# A minibinder against gamma-L-glutamyl-butirosin B gamma-glutamyl cyclotransferase

The target was gamma-L-glutamyl-butirosin B gamma-glutamyl cyclotransferase.

Target sequence: MTPVRLPFFVYGTLRPGEVNHDLFLRGRVRCEEPGRLPGALLYDGPGYPYVVEEPHGGPVRGELVTADPGEYDELLTALDELEEYRPRDPRNLYERVAREVVRVADGTAVRAWVYVAAPSVAARLRSRGTLIGSGDWLTRRPAAPPPPPAPRTP

Starting binder sequence: NERRERRRDRRNGRLLYTSEEYKEFIMLLIGIRRRQQLLAEGGASEEERERFREEIAEYYRQIEEIRKRNQ

All structures and binding outcomes here were computed rather than measured.

## Along the binder's first helix

The first candidate combined R3S, I30V and Q37R and, compared with the starting design, was predicted to enhance affinity. In the binder's first helix, Q37 had only grazed target Y50 and L93, whereas R37 packed against P46 and L93, hydrogen-bonded to Y48 and formed a salt bridge with E84. V30 kept the isoleucine's contact with target E84 and added L82, while position 3, in the N-terminal loop, had no steady contact either way.

Arginine's reach and charge seemed well suited to this mixed aromatic and acidic patch, but the pose also shifted and binder R11 and R14 found new partners, so no single substitution could take the credit. This candidate became the reference, the best design so far and the basis for further substitutions.

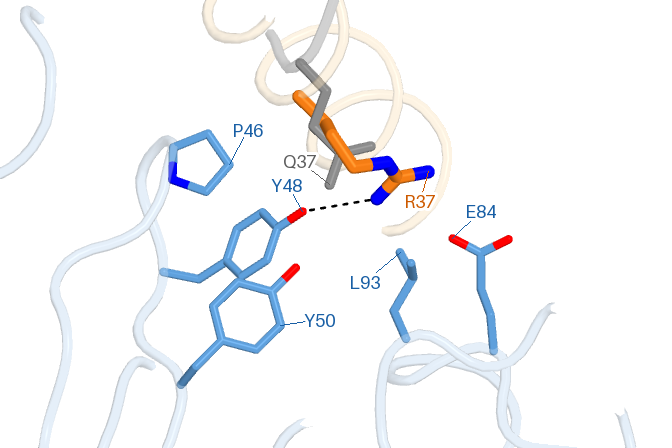
Q37R beside target P46, Y48, Y50, E84 and L93, with the old side chain in gray, the new one in orange and target residues in blue. Dashes in these pictures mark polar contacts in a single prediction; the text follows the consensus of the predictions, so the two can differ.

The Y22K variant was greatly improved in predicted binding. The tyrosine, early in the first helix, had packed against target F24, R28 and A78 and hydrogen-bonded to R28 and the F24 backbone. Lysine kept only the packing on R28 and added a salt bridge with target E74. That pairing apparently outweighed both the lost contacts and the positive charge of R28 nearby. Y22K joined the reference.

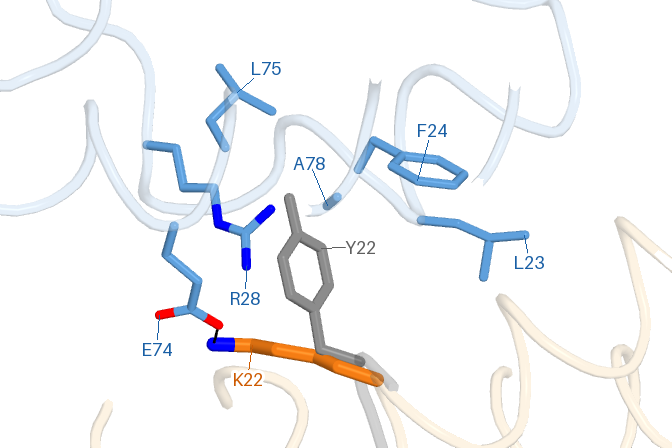
Y22K with target F24, R28, E74 and A78.

With R33V, computed binding fell far below the reference, and the arginine stayed. From the middle of the first helix, R33 had lain against target Y48 and L82 and paired with E83. The valine variant had no reliable pose, probably because a short, uncharged side chain could neither span that pocket nor satisfy the acid.

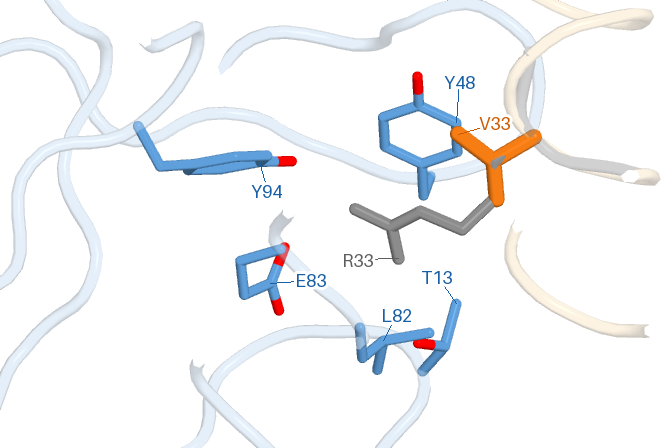
R33V laid onto the reference pose, near target Y48, L82 and E83.

F25W appeared to hurt predicted binding badly and was dropped. The phenylalanine had rested on target L23 and F24, but tryptophan held only L23. Binder I63, in the second helix, also lost L23, and binder Y17 and R67 lost their bonds to target D22. The larger ring may have crowded the residues that converged on this patch.

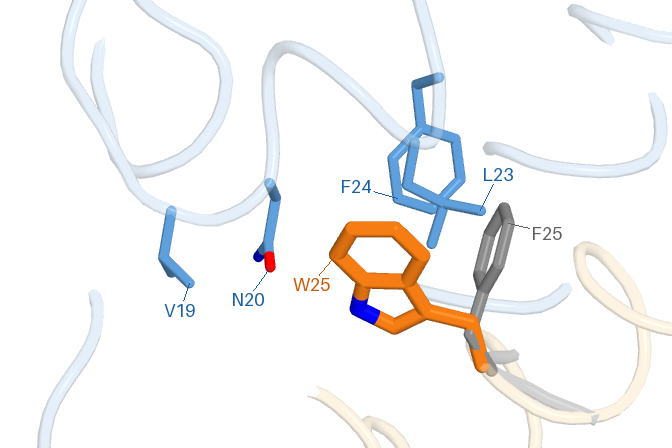
F25W near target V19, N20, L23 and F24.

The modelled effect of R34Y on binding was negligible, so the reference stood. R34, in the first helix, had packed against target E84 and formed a salt bridge with it. Tyrosine made no steady contact, and binder V30 slipped off target L82. The salt bridge looked dispensable, perhaps because binder R37 also paired with E84.

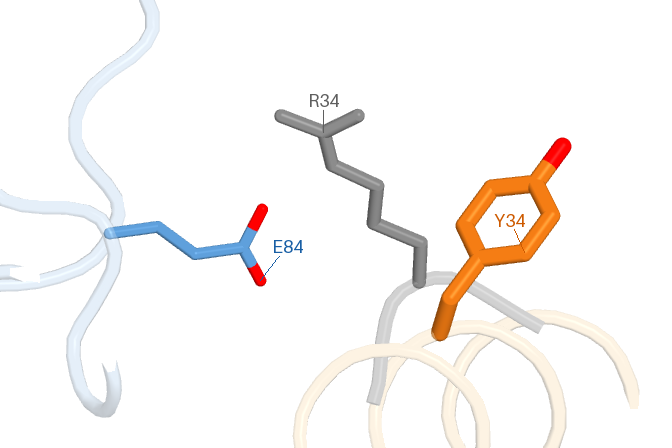
R34Y and target E84.

## The N-terminal loop and its helical partners

Y17Q, F25V and I63V together were predicted to reduce affinity sharply and were not kept. All three original residues, from the loop, first helix and second helix respectively, had packed on target L23, and Y17 had also hydrogen-bonded to D22 and R26. Q17 merely brushed target R28, and the valines hardly reached L23. The pose shifted, costing binder R11 and R14 their salt bridges. Shrinking three side chains around one leucine probably loosened the cluster, though their separate shares were unknown.

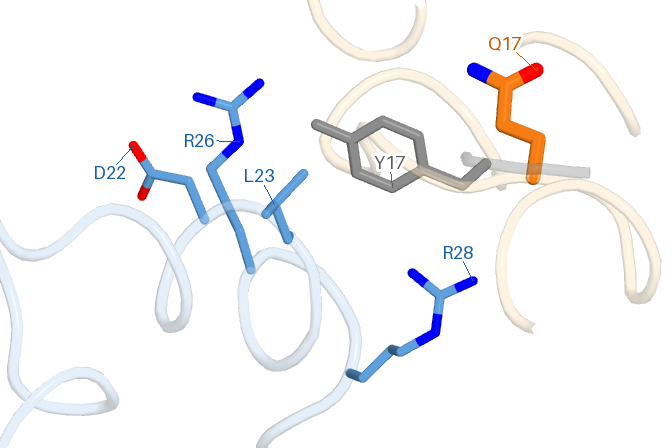
Y17Q with target D22, L23, R26 and R28.

The candidate carrying R11E, R33M and R37K was severely impaired in predicted binding and was set aside. R11, in the loop, had bonded to the backbone of target V29 and paired with D68, while R33 and R37 had paired with target E83 and E84. No dependable pose emerged. Reversing one charge, removing another and shortening the third could each have weakened the match to these acids.

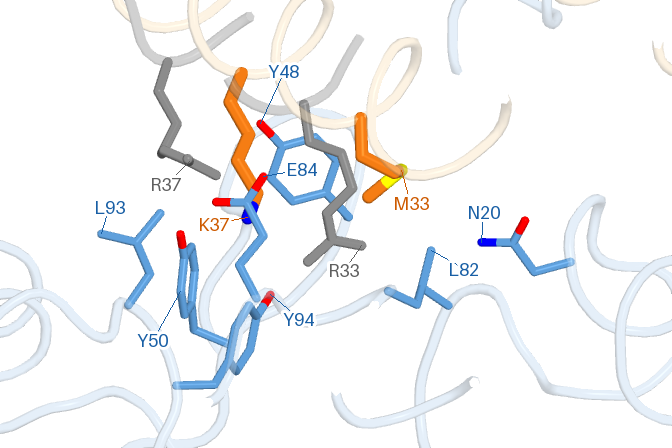
R33M and R37K near target Y48, L82, E84 and L93.

## The first helix from position 26 to 40

I26R sent modelled binding far below the reference and was discarded. The isoleucine had fitted against target F24, A78 and E81. Arginine made no steady contact, and the binder took up a different pose. Despite the neighboring glutamate, this site seemed to call for a compact nonpolar side chain.

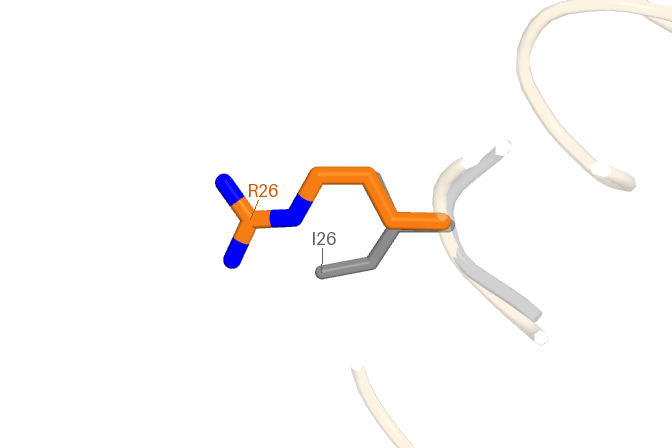
I26R, with the old binder laid onto the new pose and no target residue close enough to draw.

V30A, Q36D and A40I, introduced together, looked very damaging to predicted binding, and none was retained. Alanine lost the valine's packing on target L82 and hardly touched E84. D36 kept the glutamine's contact with target P46 and added hydrogen bonds to Y48 and Y50. I40 reached target V121 and R124, where A40 had only skimmed P46. These new contacts belonged to a different pose, however, and evidently did not make up for leaving the old one.

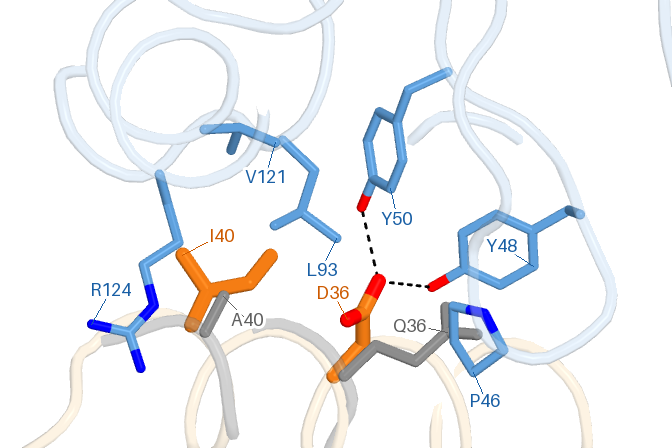
Q36D and A40I, with the old binder laid onto the new pose, near target P46, Y48, Y50, V121 and R124.

## Around target L23, F24 and R26

The computed effect of R14Y, K22M and F25L was unfavorable, leaving the reference in place. In the loop, Y14 lost the arginine's salt bridge to target D22 and found no steady partner. M22 packed on target F24 but could not pair with E74, and L25 held L23 without F24. Binder R7 picked up E74 in the shifted pose, while L15 and L16 lost their contacts with target R26. Several losses thus coincided, and any of them might have mattered.

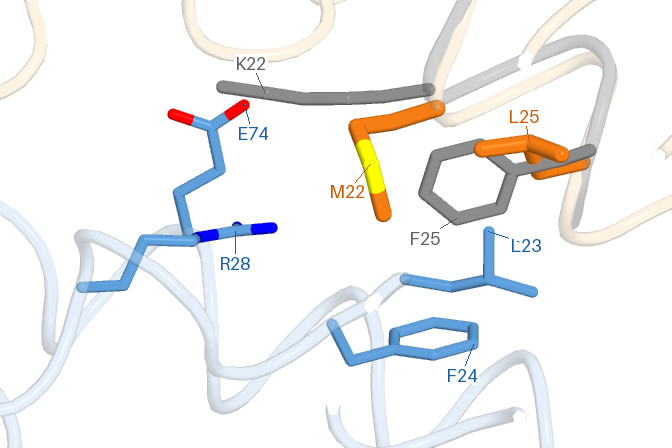
K22M and F25L with target L23, F24, R28 and E74.

L15V was predicted to reduce affinity relative to the reference and was not adopted. Both leucine and valine hydrogen-bonded to target R26 through the binder's backbone, so the contacts did not explain the result. Valine's branching close to the main chain might have suited the loop's shape less well.

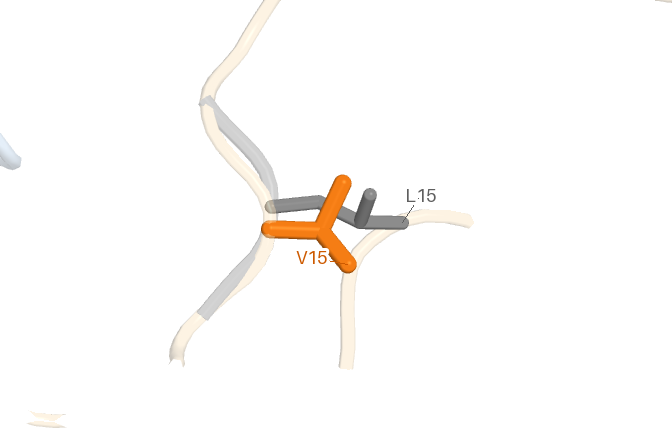
L15V, with no target residue close enough to draw.

The variant with R7Q, F25D and I26L was much weaker in predicted binding and went no further. R7, in the loop, had made no steady contact, but F25 and I26 had flanked target F24. The complex could not be modelled with confidence. A carboxylate facing the nonpolar target L23 and F24 was the likeliest cause, although it was never tested alone.

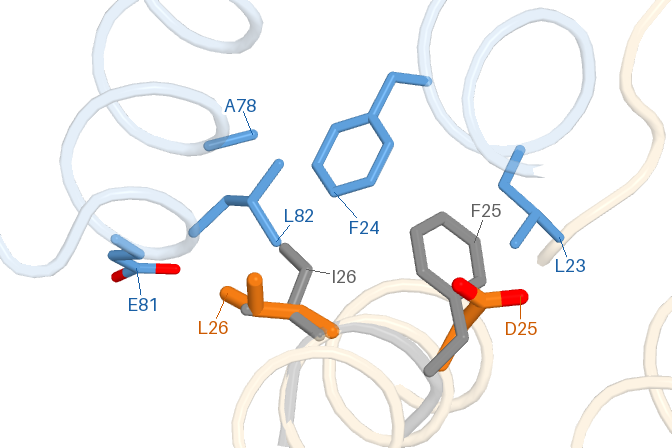
I26L and F25D laid onto the reference pose, near target L23, F24, A78, E81 and L82.

## Across the face of the first helix

With K22Y, F25M and R37Q, modelled binding dropped steeply, and the reference was unchanged. Two of these substitutions restored starting residues. Y22 packed on target L23 and R28 without the bridge to E74, and Q37 only brushed P46 and Y48, losing the bridge to E84. M25 retained target L23 but not F24. The pose shifted, and binder R11 and R14 lost their salt bridges too. The result fitted a need for positive charge at 22 and 37, without separating that from the loss of F25.

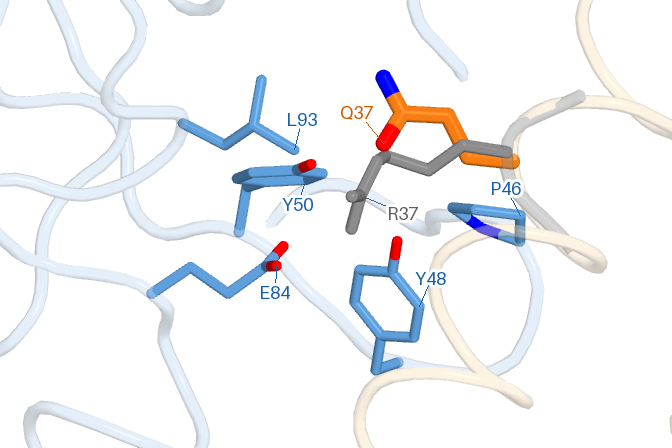
R37Q with target P46, Y48, Y50, E84 and L93.

I26W, V30K and R33V together appeared to do great harm to predicted binding and were rejected. The original residues had covered a continuous target surface, from F24 and A78 through L82 to E84, and the variant yielded no convincing pose. Since R33V alone had already done the same, this said little about the added bulk at 26 or charge at 30.

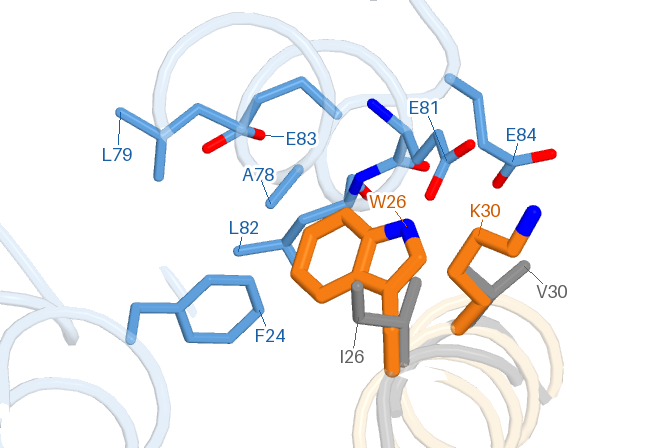
I26W and V30K laid onto the reference pose, near target F24, A78, E81, L82 and E84.

## Loop position 15

L15R had essentially no effect on computed binding, and leucine was kept. The backbone hydrogen bond to target R26 persisted, while binder D9 gained a bond to the target G27 backbone and binder Y60 touched target P149. Arginine, like leucine and unlike valine, is unbranched at its first side-chain carbon, so local shape may have counted for more than charge.

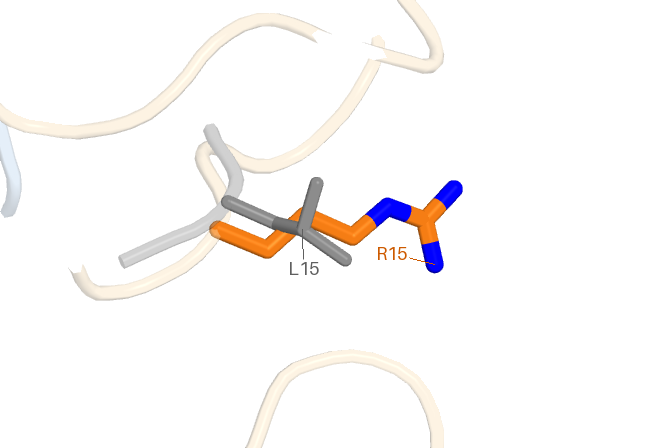
L15R, with no target residue near enough to be shown.

## Facing target E83 and E84

R33Y was predicted to lower affinity and was not carried forward. Tyrosine preserved the packing on target Y48 and L82 and added a hydrogen bond to N20, but lost the salt bridge with E83. The setback was smaller than with valine, suggesting that filling the pocket supplied part of what arginine offered and its charge supplied more.

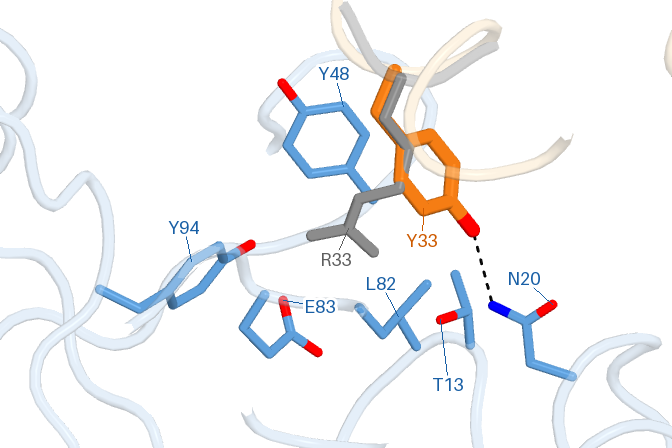
R33Y with target N20, Y48, L82 and E83.

The R34K variant was about level with the reference in predicted binding and did not replace it. Lysine made only glancing contact with target E84, where arginine had formed a salt bridge. As with tyrosine, losing this interaction seemed to cost little.

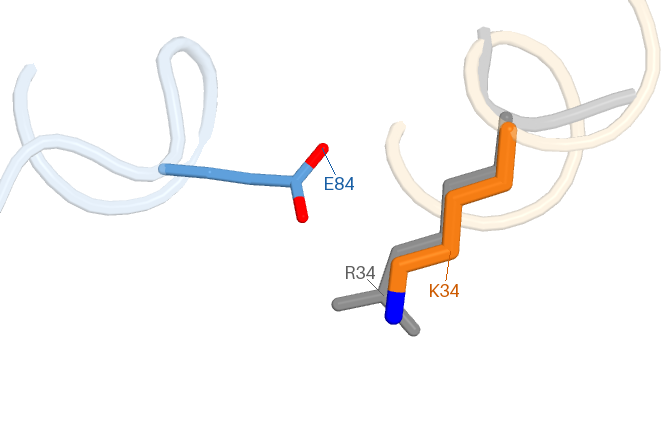
R34K and target E84.

## What the predictions favored

The best design overall was the second candidate, carrying R3S, Y22K, I30V and Q37R. It had a confidently modelled interface and was predicted to bind far better than the starting design.

Final binder sequence: NESRERRRDRRNGRLLYTSEEKKEFIMLLVGIRRRQRLLAEGGASEEERERFREEIAEYYRQIEEIRKRNQ

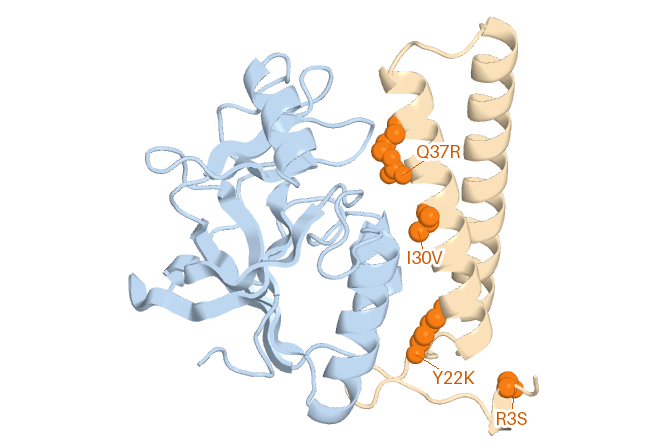
The whole final complex, with the target in pale blue, the binder in pale orange and side chains that differ from the start as orange spheres.

The predictions favored a close-fitting nonpolar center on the first helix. Binder F25 lay on target L23 and F24, I26 against F24 and A78, and L29 and V30 on L82, with binder Y17 and I63 also enclosing L23. Phenylalanine at 25 and isoleucine at 26 had the firmest support, since tryptophan and arginine, respectively, were each very costly alone.

Around that center, the models favored long, positively charged side chains reaching the target's acids: binder K22 to E74, R33 to E83 and R37 to E84. Single substitutions supported the first two, whereas R37 was only ever changed in company. The same caution applied to binder R11 and R14, which paired with target D68 and D22. Position 34 tolerated tyrosine or lysine, and position 15 accepted arginine but not valine.

On these predictions, the changes to avoid were extra bulk at 25, charge at 25 or 26, trimming the side chains around target L23 together, and giving up the arginine at 33.